Student: The target is DOPA 4,5-dioxygenase, with this sequence: MTPTPRIKGFHAHVYFDAASLDQARELCEEAARRFPLKMGRVHEKPVGPHPDWSCQLAFKPELFGEVIPWLALHRDGLTVLVHPITGSDLRDHRDYPMWMGAIRPLDLSCLEDGEIEYEL

The starting binder is an antibody Fv: VH: EVQLVQSGAEVKKPGESLKISCKGSGYKFIMFYVGWVRQMPGKGLEWMGYIFALAGFTRYSEKFKVQVTISADKSISTAYLQWSSLKASDTAMYYCARLNNQTDRHDPFDVWGQGTLVTVSS VL: DIVMTQTPLSLSVTPGQPASISCRSSQSLVPSTGNIYLHWYLQKPGQSPQLLIYEASNRFSGVPDRFSGSGSGTDFTLKISRVEAEDVGVYYCMQDFETPYTFGQGTKVEIK

Folding the sequences together gives this model.
Amino acid sequence: MTPTPRIKGFHAHVYFDAASLDQARELCEEAARRFPLKMGRVHEKPVGPHPDWSCQLAFKPELFGEVIPWLALHRDGLTVLVHPITGSDLRDHRDYPMWMGAIRPLDLSCLEDGEIEYEL
Amino acid sequence: EVQLVQSGAEVKKPGESLKISCKGSGYKFIMFYVGWVRQMPGKGLEWMGYIFALAGFTRYSEKFKVQVTISADKSISTAYLQWSSLKASDTAMYYCARLNNQTDRHDPFDVWGQGTLVTVSS
Amino acid sequence: DIVMTQTPLSLSVTPGQPASISCRSSQSLVPSTGNIYLHWYLQKPGQSPQLLIYEASNRFSGVPDRFSGSGSGTDFTLKISRVEAEDVGVYYCMQDFETPYTFGQGTKVEIK
Repeated sequence: MTPTPRIKGFHAHVYFDAASLDQARELCEEAARRFPLKMGRVHEKPVGPHPDWSCQLAFKPELFGEVIPWLALHRDGLTVLVHPITGSDLRDHRDYPMWMGAIRPLDLSCLEDGEIEYEL
Repeated sequence: EVQLVQSGAEVKKPGESLKISCKGSGYKFIMFYVGWVRQMPGKGLEWMGYIFALAGFTRYSEKFKVQVTISADKSISTAYLQWSSLKASDTAMYYCARLNNQTDRHDPFDVWGQGTLVTVSS
Repeated sequence: DIVMTQTPLSLSVTPGQPASISCRSSQSLVPSTGNIYLHWYLQKPGQSPQLLIYEASNRFSGVPDRFSGSGSGTDFTLKISRVEAEDVGVYYCMQDFETPYTFGQGTKVEIK
């Protein structure tokens, strides 16, 4: 029996492309204005396991019930990957993804069990 | 130790082709972008473009887009910068550098190669 | 393209004295909610560039605390509180807000 990991926080990755860049930026900026979350870089390029362009929103577990419904109602067709932060990037993306919109193919080959270099 | 090791200096004539390399070690090469930066003799730094080997994604500065090709070989953790026909104006020092895109921080070139001097003269 | 303008282009400093380098961008590098897209590099004589300060004010690993960065919007400053012989070289600011990524012209710092 594998112990259930503790959730330390959540990442929401808003996915987009060149055509939806302005829409995605505004969504993420509005989320950061409304909620005490950390908005990452608006990546106009693929990064990590993500197949699309993306922007990360990082928030504490107690904000989940506010941030996630807000994203669901305001994403307006954008795909969002949500996963917990449990201490292992591989586990979090492989075992605990939650998708709003289309499920996108993550490339997990770039992730290891345990983070070698990791900064929130 | 995270390192980028570049191929050695090149002396070429106009019209010749050239491919220089940048080998990464001490980190998971495919997780990071590798960028190329030109420094003309006595001048400052110019970003040329980058590659993300995992996705095969490249982006170029418009200035360099038709002049060079950026590529990578994932199996040997190596990025390349390539000319099909060198010009004397291509004489410069060329650096590769790692973009640290895994921390979601704006730290784009945290590790640099030692540079490859390319001299193009007739 | 975002133009990065450094002043001064050359700086001659007595050892132990402070130095200050200014970098101005042609547009804001600070989005309304976000990160600062301004970084500082040092290129020592005969060496490749090395990261010094990221996101305007954060020292990279191994960088002495005599180096500090500040600024926002379009105006950024790098300060060396007490210049040492090992600090000589050319200092560059760089923006990565949008491609093409662009560098300032460089500021040569030397000891008198």

Where do they meet?

Tutor: Mostly along the target loop from Met39 to Pro51, with further contacts around Cys110 and on the helix carrying Glu29. Antibody residues are marked VH or VL and numbered sequentially along each chain; unmarked residues are the target's. All structures and binding changes here are computed, with no measurement to confirm them.

Student: What comes of serine in place of VH Thr103 and glycine in place of VH Asp104?

Tutor: In CDR-H3, the threonine has no steady contact, while the aspartate touches Gly40 and Gln56 and hydrogen-bonds to His43. This candidate is predicted to bind far worse, with no reliable pose. Losing the aspartate's contacts is a plausible cause.

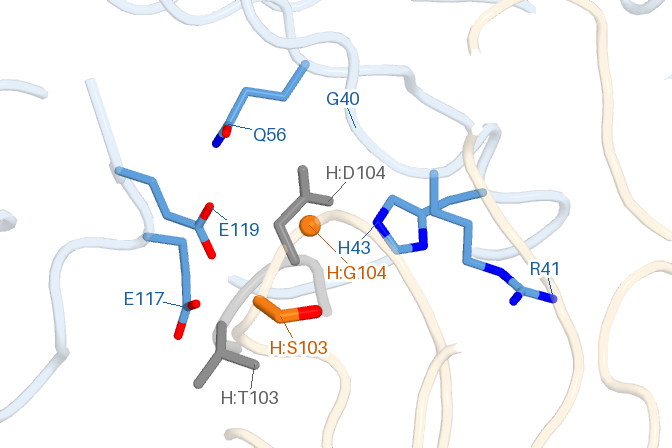
Glycine in place of VH Asp104 and serine in place of VH Thr103 near His43 and Gln56, with old side chains gray, new ones orange and target residues blue. In every panel, a dashed line is a polar contact in that particular model; only those that persist from model to model count as bonds in the text.

Student: And tyrosine in place of VH Thr103, with asparagine in place of VL Ser32?

Tutor: Only the serine has a regular partner, hydrogen-bonding to Glu29. Predicted binding is about unchanged. The tyrosine bonds to Asp89, but the asparagine merely touches Glu29 and VL Tyr101 loses its bond to Arg41, so gains and losses may cancel. The start remains the running best.

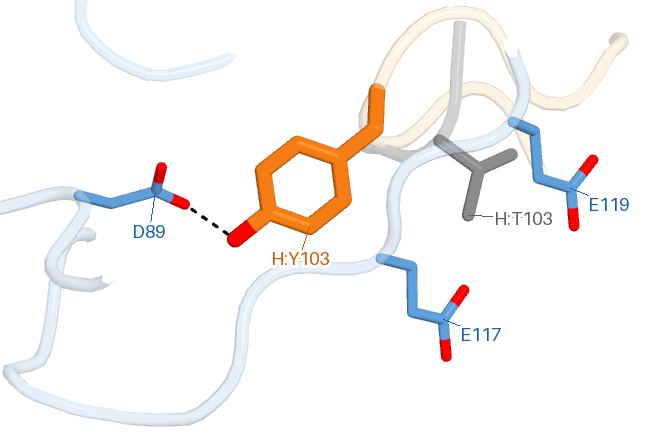
Tyrosine in place of VH Thr103, with Asp89, Glu117 and Glu119.

Student: What about serine in place of VH Thr103 and asparagine in place of VL Thr33?

Tutor: Unlike the VH threonine, VL Thr33 rests on the target, at Glu29, Ala32 and Met39. The pair is predicted to strengthen binding and joins the running best. The asparagine keeps Met39 and hydrogen-bonds to the Gly40 backbone, while VH Asp104 gains a backbone bond with Arg41. The serine makes no lasting contact, but neither mutation can be credited alone.

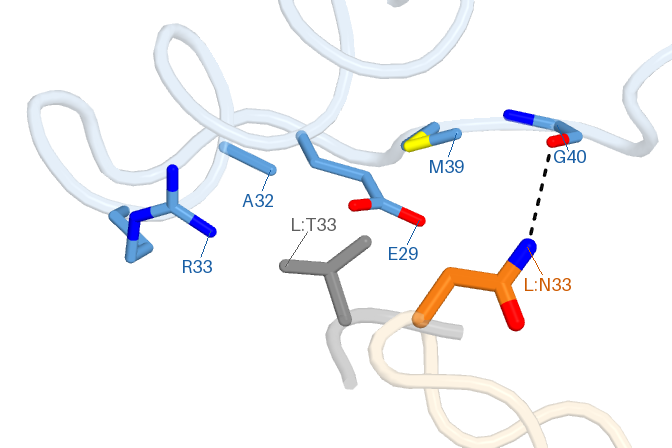
Asparagine in place of VL Thr33, beside Met39 and Gly40.

Student: Suppose glutamine then goes in place of VL Asn33.

Tutor: That replaces the residue holding Met39 and Gly40. It is predicted to be harmless but no improvement, so asparagine stays. The longer amide lies against Glu29, Ala32 and Arg33, suggesting that other contacts can replace the Gly40 bond.

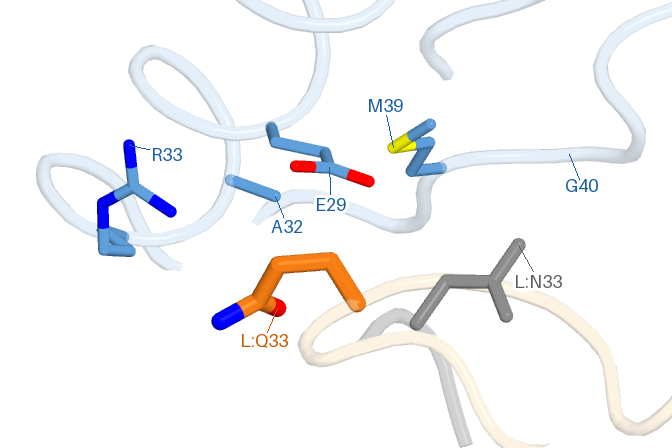
Glutamine in place of VL Asn33, with Glu29, Ala32 and Arg33.

Student: How about glutamate in place of VH Tyr33 and threonine in place of VH Asp104?

Tutor: The tyrosine lies against Lys45 and bonds to the Pro46 backbone; the aspartate engages Arg41, His43 and Gln56. The mutations are predicted to be very harmful, leaving no dependable pose. Disturbing both ends of this loop stretch probably costs too much, though the blame cannot be divided.

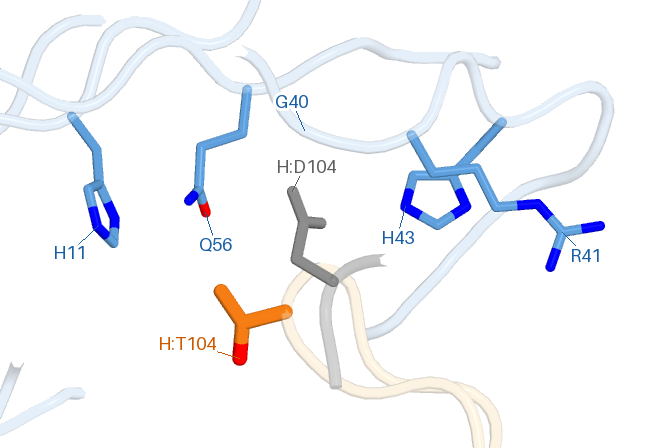
Threonine in place of VH Asp104, near Arg41, His43 and Gln56.

Student: And tyrosine in place of VH Arg59, with phenylalanine in place of VL Tyr37?

Tutor: The arginine hydrogen-bonds to the Glu44 backbone, and VL Tyr37 leans on Arg41. Binding is predicted to weaken sharply. Either the arginine's bond or the lost hydroxyl could matter, but the pose is too uncertain to say.

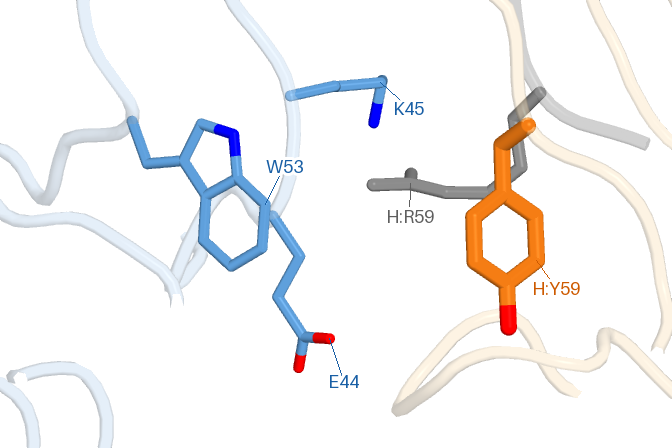
Tyrosine in place of VH Arg59, with Glu44, Lys45 and Trp53.

Student: What does alanine in place of VH Met31 do?

Tutor: This CDR-H1 methionine touches Cys110. Alanine is predicted to be helpful and is carried forward. It touches Cys110 too, so the contacts don't explain the gain; perhaps a methyl group fits without the cost of immobilizing a flexible chain.

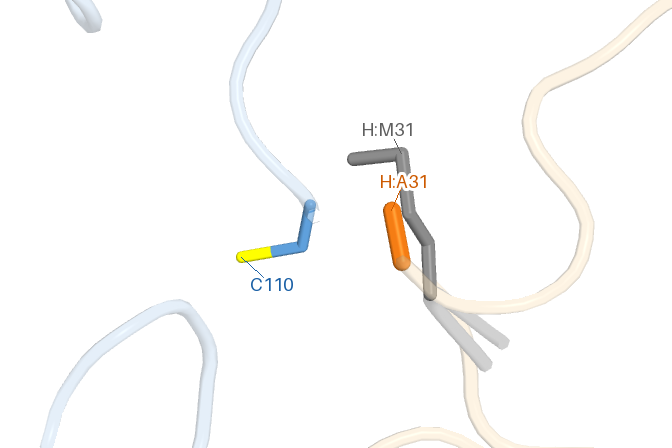
Alanine in place of VH Met31, beside Cys110.

Student: What about tyrosine in place of VH Phe57?

Tutor: That CDR-H2 ring covers Lys45 and Pro46. The candidate is predicted to bind about equally well, and phenylalanine stays. Tyrosine covers the same residues, its hydroxyl apparently adding little.

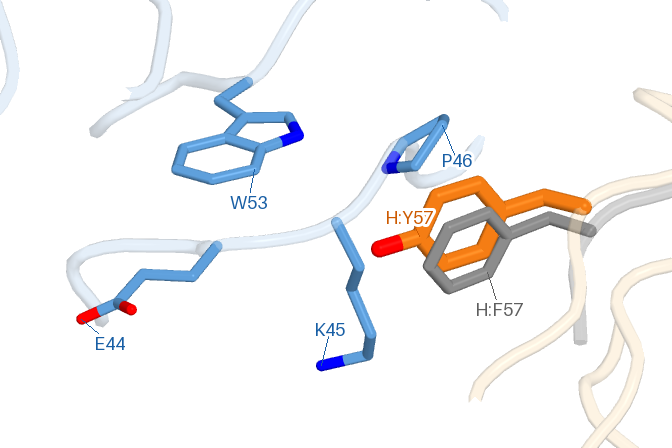
Tyrosine in place of VH Phe57, near Lys45 and Pro46.

Student: And methionine in place of VH Phe57?

Tutor: The same packing against Lys45 and Pro46 is involved. Methionine is predicted to weaken binding greatly. It still reaches both, so the contacts alone give no explanation, but a flat, rigid ring may suit proline and the lysine's hydrocarbon stem better.

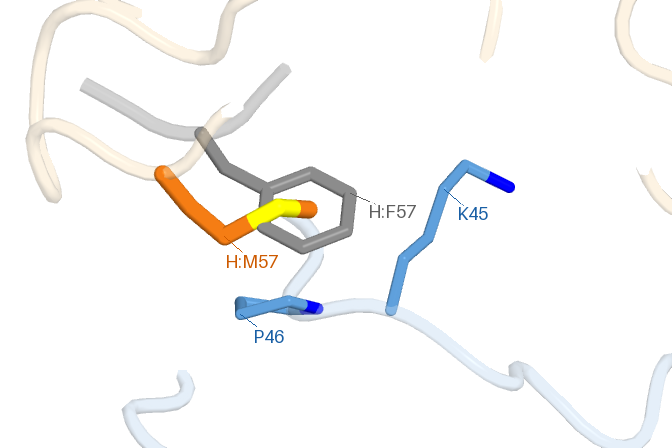
Methionine in place of VH Phe57, near Lys45 and Pro46.

Student: What happens with arginine in place of VH Ala55 and glutamate in place of VH Gln102?

Tutor: The alanine touches Pro46, and the glutamine has no stable partner. This candidate is predicted to bind better and becomes the running best. The arginine spans Pro46 and Pro51 and hydrogen-bonds to the backbones of Pro49 and His50. Its reach and donor groups plausibly help, although the glutamate, without steady contact, could contribute indirectly.

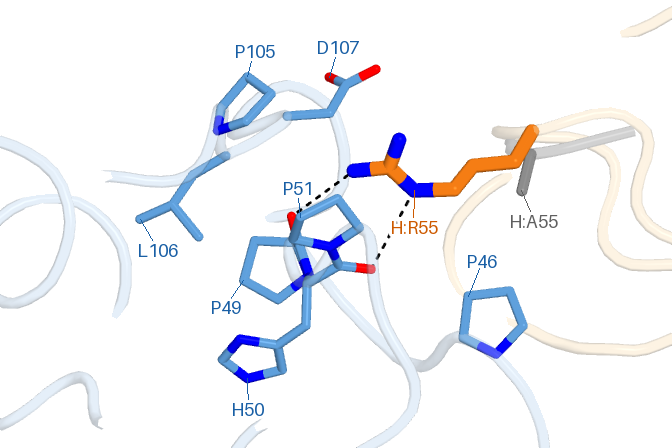
Arginine in place of VH Ala55, with Pro46, Pro49, His50 and Pro51.

Student: Consider methionine in place of VH Ala31, glutamate in place of VH Asp107 and glycine in place of VL Phe97.

Tutor: The alanine meets Cys110, the aspartate forms salt bridges with Arg41 and Lys45, and the phenylalanine grazes Arg41. Together the mutations are predicted to be severely harmful. Methionine keeps Cys110, but glutamate and glycine hold nothing steadily, and VH Asp104 loses its grip on Arg41, His43 and Gln56. The acid's length may matter, though it isn't changed alone.

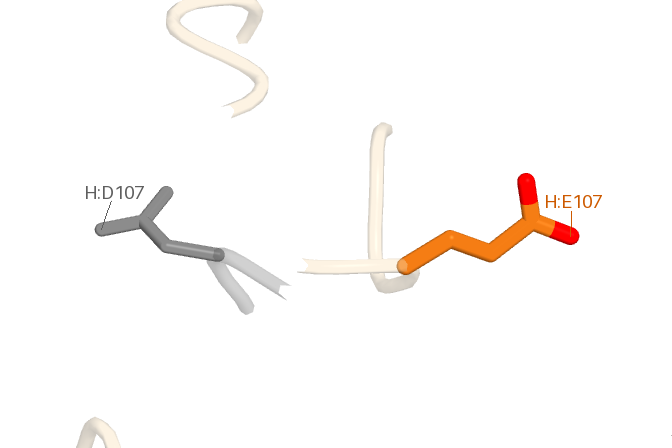
Glutamate in place of VH Asp107, with the old binder laid onto the new pose and no target residue close enough to draw.

Student: And serine in place of VH His106, with glutamine in place of VL Asn33?

Tutor: The histidine just brushes Arg41; the asparagine contacts Met39 and Gly40. The predicted effect is neutral, so the running best stands. Serine still brushes Arg41 and glutamine keeps Met39. The Gly40 bond and the bond from VH Asp104 to His43 disappear, so neither seems essential here.

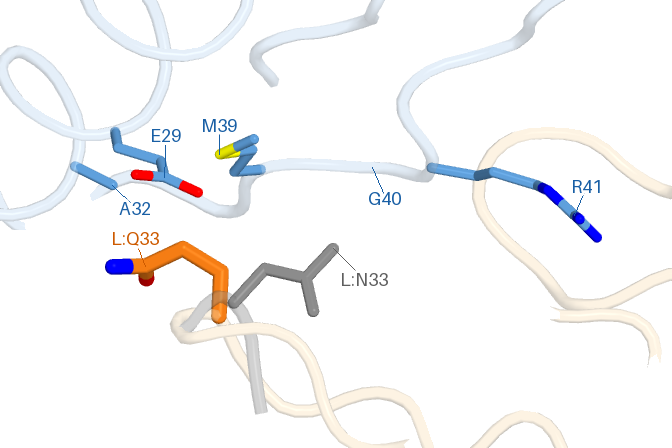
Glutamine in place of VL Asn33, near Met39 and Gly40.

Student: What about isoleucine in place of VH Arg105, aspartate in place of VL Pro31 and glutamine in place of VL Asn33?

Tutor: The arginine forms a salt bridge with Glu119, the proline has no steady contact, and the asparagine holds Met39 and Gly40. The combination is predicted to strengthen binding, and all three are kept. Isoleucine settles on Gly40 and bonds through its backbone to Arg41, while VH Asp104 trades its backbone bond with Arg41 for more contact with His43. Glutamine retains Met39, and the new aspartate finds no partner. A closer CDR-H3 fit may be responsible, but that isn't isolated.

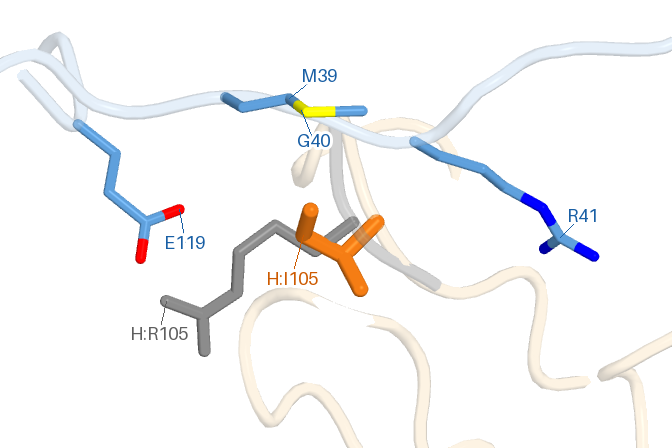
Isoleucine in place of VH Arg105, with Gly40, Arg41 and Glu119.

Student: How does isoleucine in place of VH Phe57 fare?

Tutor: The ring still rests on Lys45 and Pro46 in the running best. With isoleucine, the antibody is predicted to bind worse. The new side chain reaches only Pro46, which VH Phe52 and VH Arg55 both release. The ring may therefore support its neighbors' packing too.

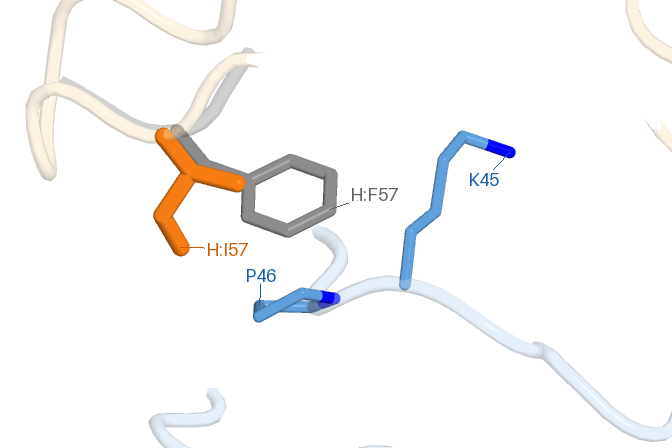
Isoleucine in place of VH Phe57, near Lys45 and Pro46.

Student: And asparagine in place of VH Tyr33, with tyrosine in place of VH Arg59?

Tutor: VH Tyr33 touches Lys45 and bonds to the Pro46 backbone, and the arginine bonds to the Glu44 backbone. Much weaker binding is predicted, and no trustworthy pose emerges. Losing those backbone bonds is a likely reason, though neither position is mutated alone.

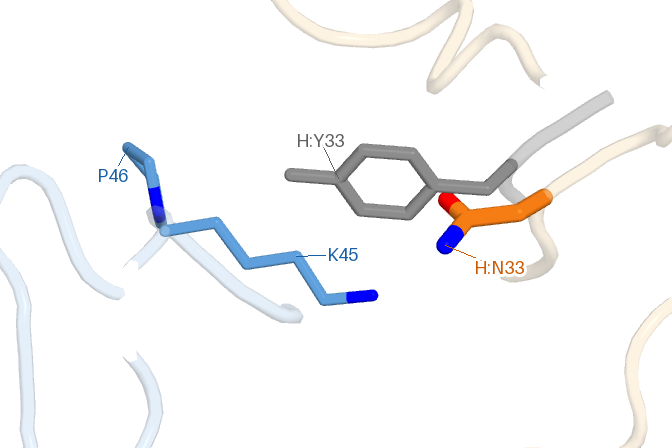
Asparagine in place of VH Tyr33, near Lys45 and Pro46.

Student: Which candidate is best overall?

Tutor: The one carrying VH Ala31, Arg55, Glu102, Ser103 and Ile105, plus VL Asp31 and Gln33. It is predicted to bind far better than the start, with a confidently modelled interface: VH: EVQLVQSGAEVKKPGESLKISCKGSGYKFIAFYVGWVRQMPGKGLEWMGYIFALRGFTRYSEKFKVQVTISADKSISTAYLQWSSLKASDTAMYYCARLNNESDIHDPFDVWGQGTLVTVSS VL: DIVMTQTPLSLSVTPGQPASISCRSSQSLVDSQGNIYLHWYLQKPGQSPQLLIYEASNRFSGVPDRFSGSGSGTDFTLKISRVEAEDVGVYYCMQDFETPYTFGQGTKVEIK

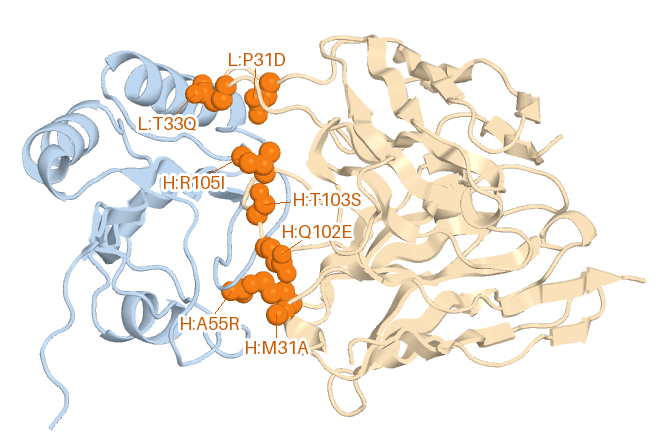
The final complex, with the target pale blue, the binder pale orange and side chains that differ from the start as orange spheres.

Student: So what does this target want from a binder?

Tutor: The predictions favor aromatic rings around Lys45 and Pro46: VH Tyr33, VH Tyr50, VH Phe52, and phenylalanine or tyrosine at VH 57. Arginines at VH 55 and 59 supply hydrogen bonds to the loop's backbone. Short acids at VH 104, VH 107 and VL 96 meet the patch formed by Arg41, His43 and Lys45. Alanine is preferred to methionine at VH 31, and combined mutations support isoleucine at VH 105 and an amide at VL 33.

They argue against a nonaromatic residue at VH 57. They also discourage replacing VH Tyr33, VH Arg59, VH Asp104 or VH Asp107, though that caution rests on candidates with more than one mutation.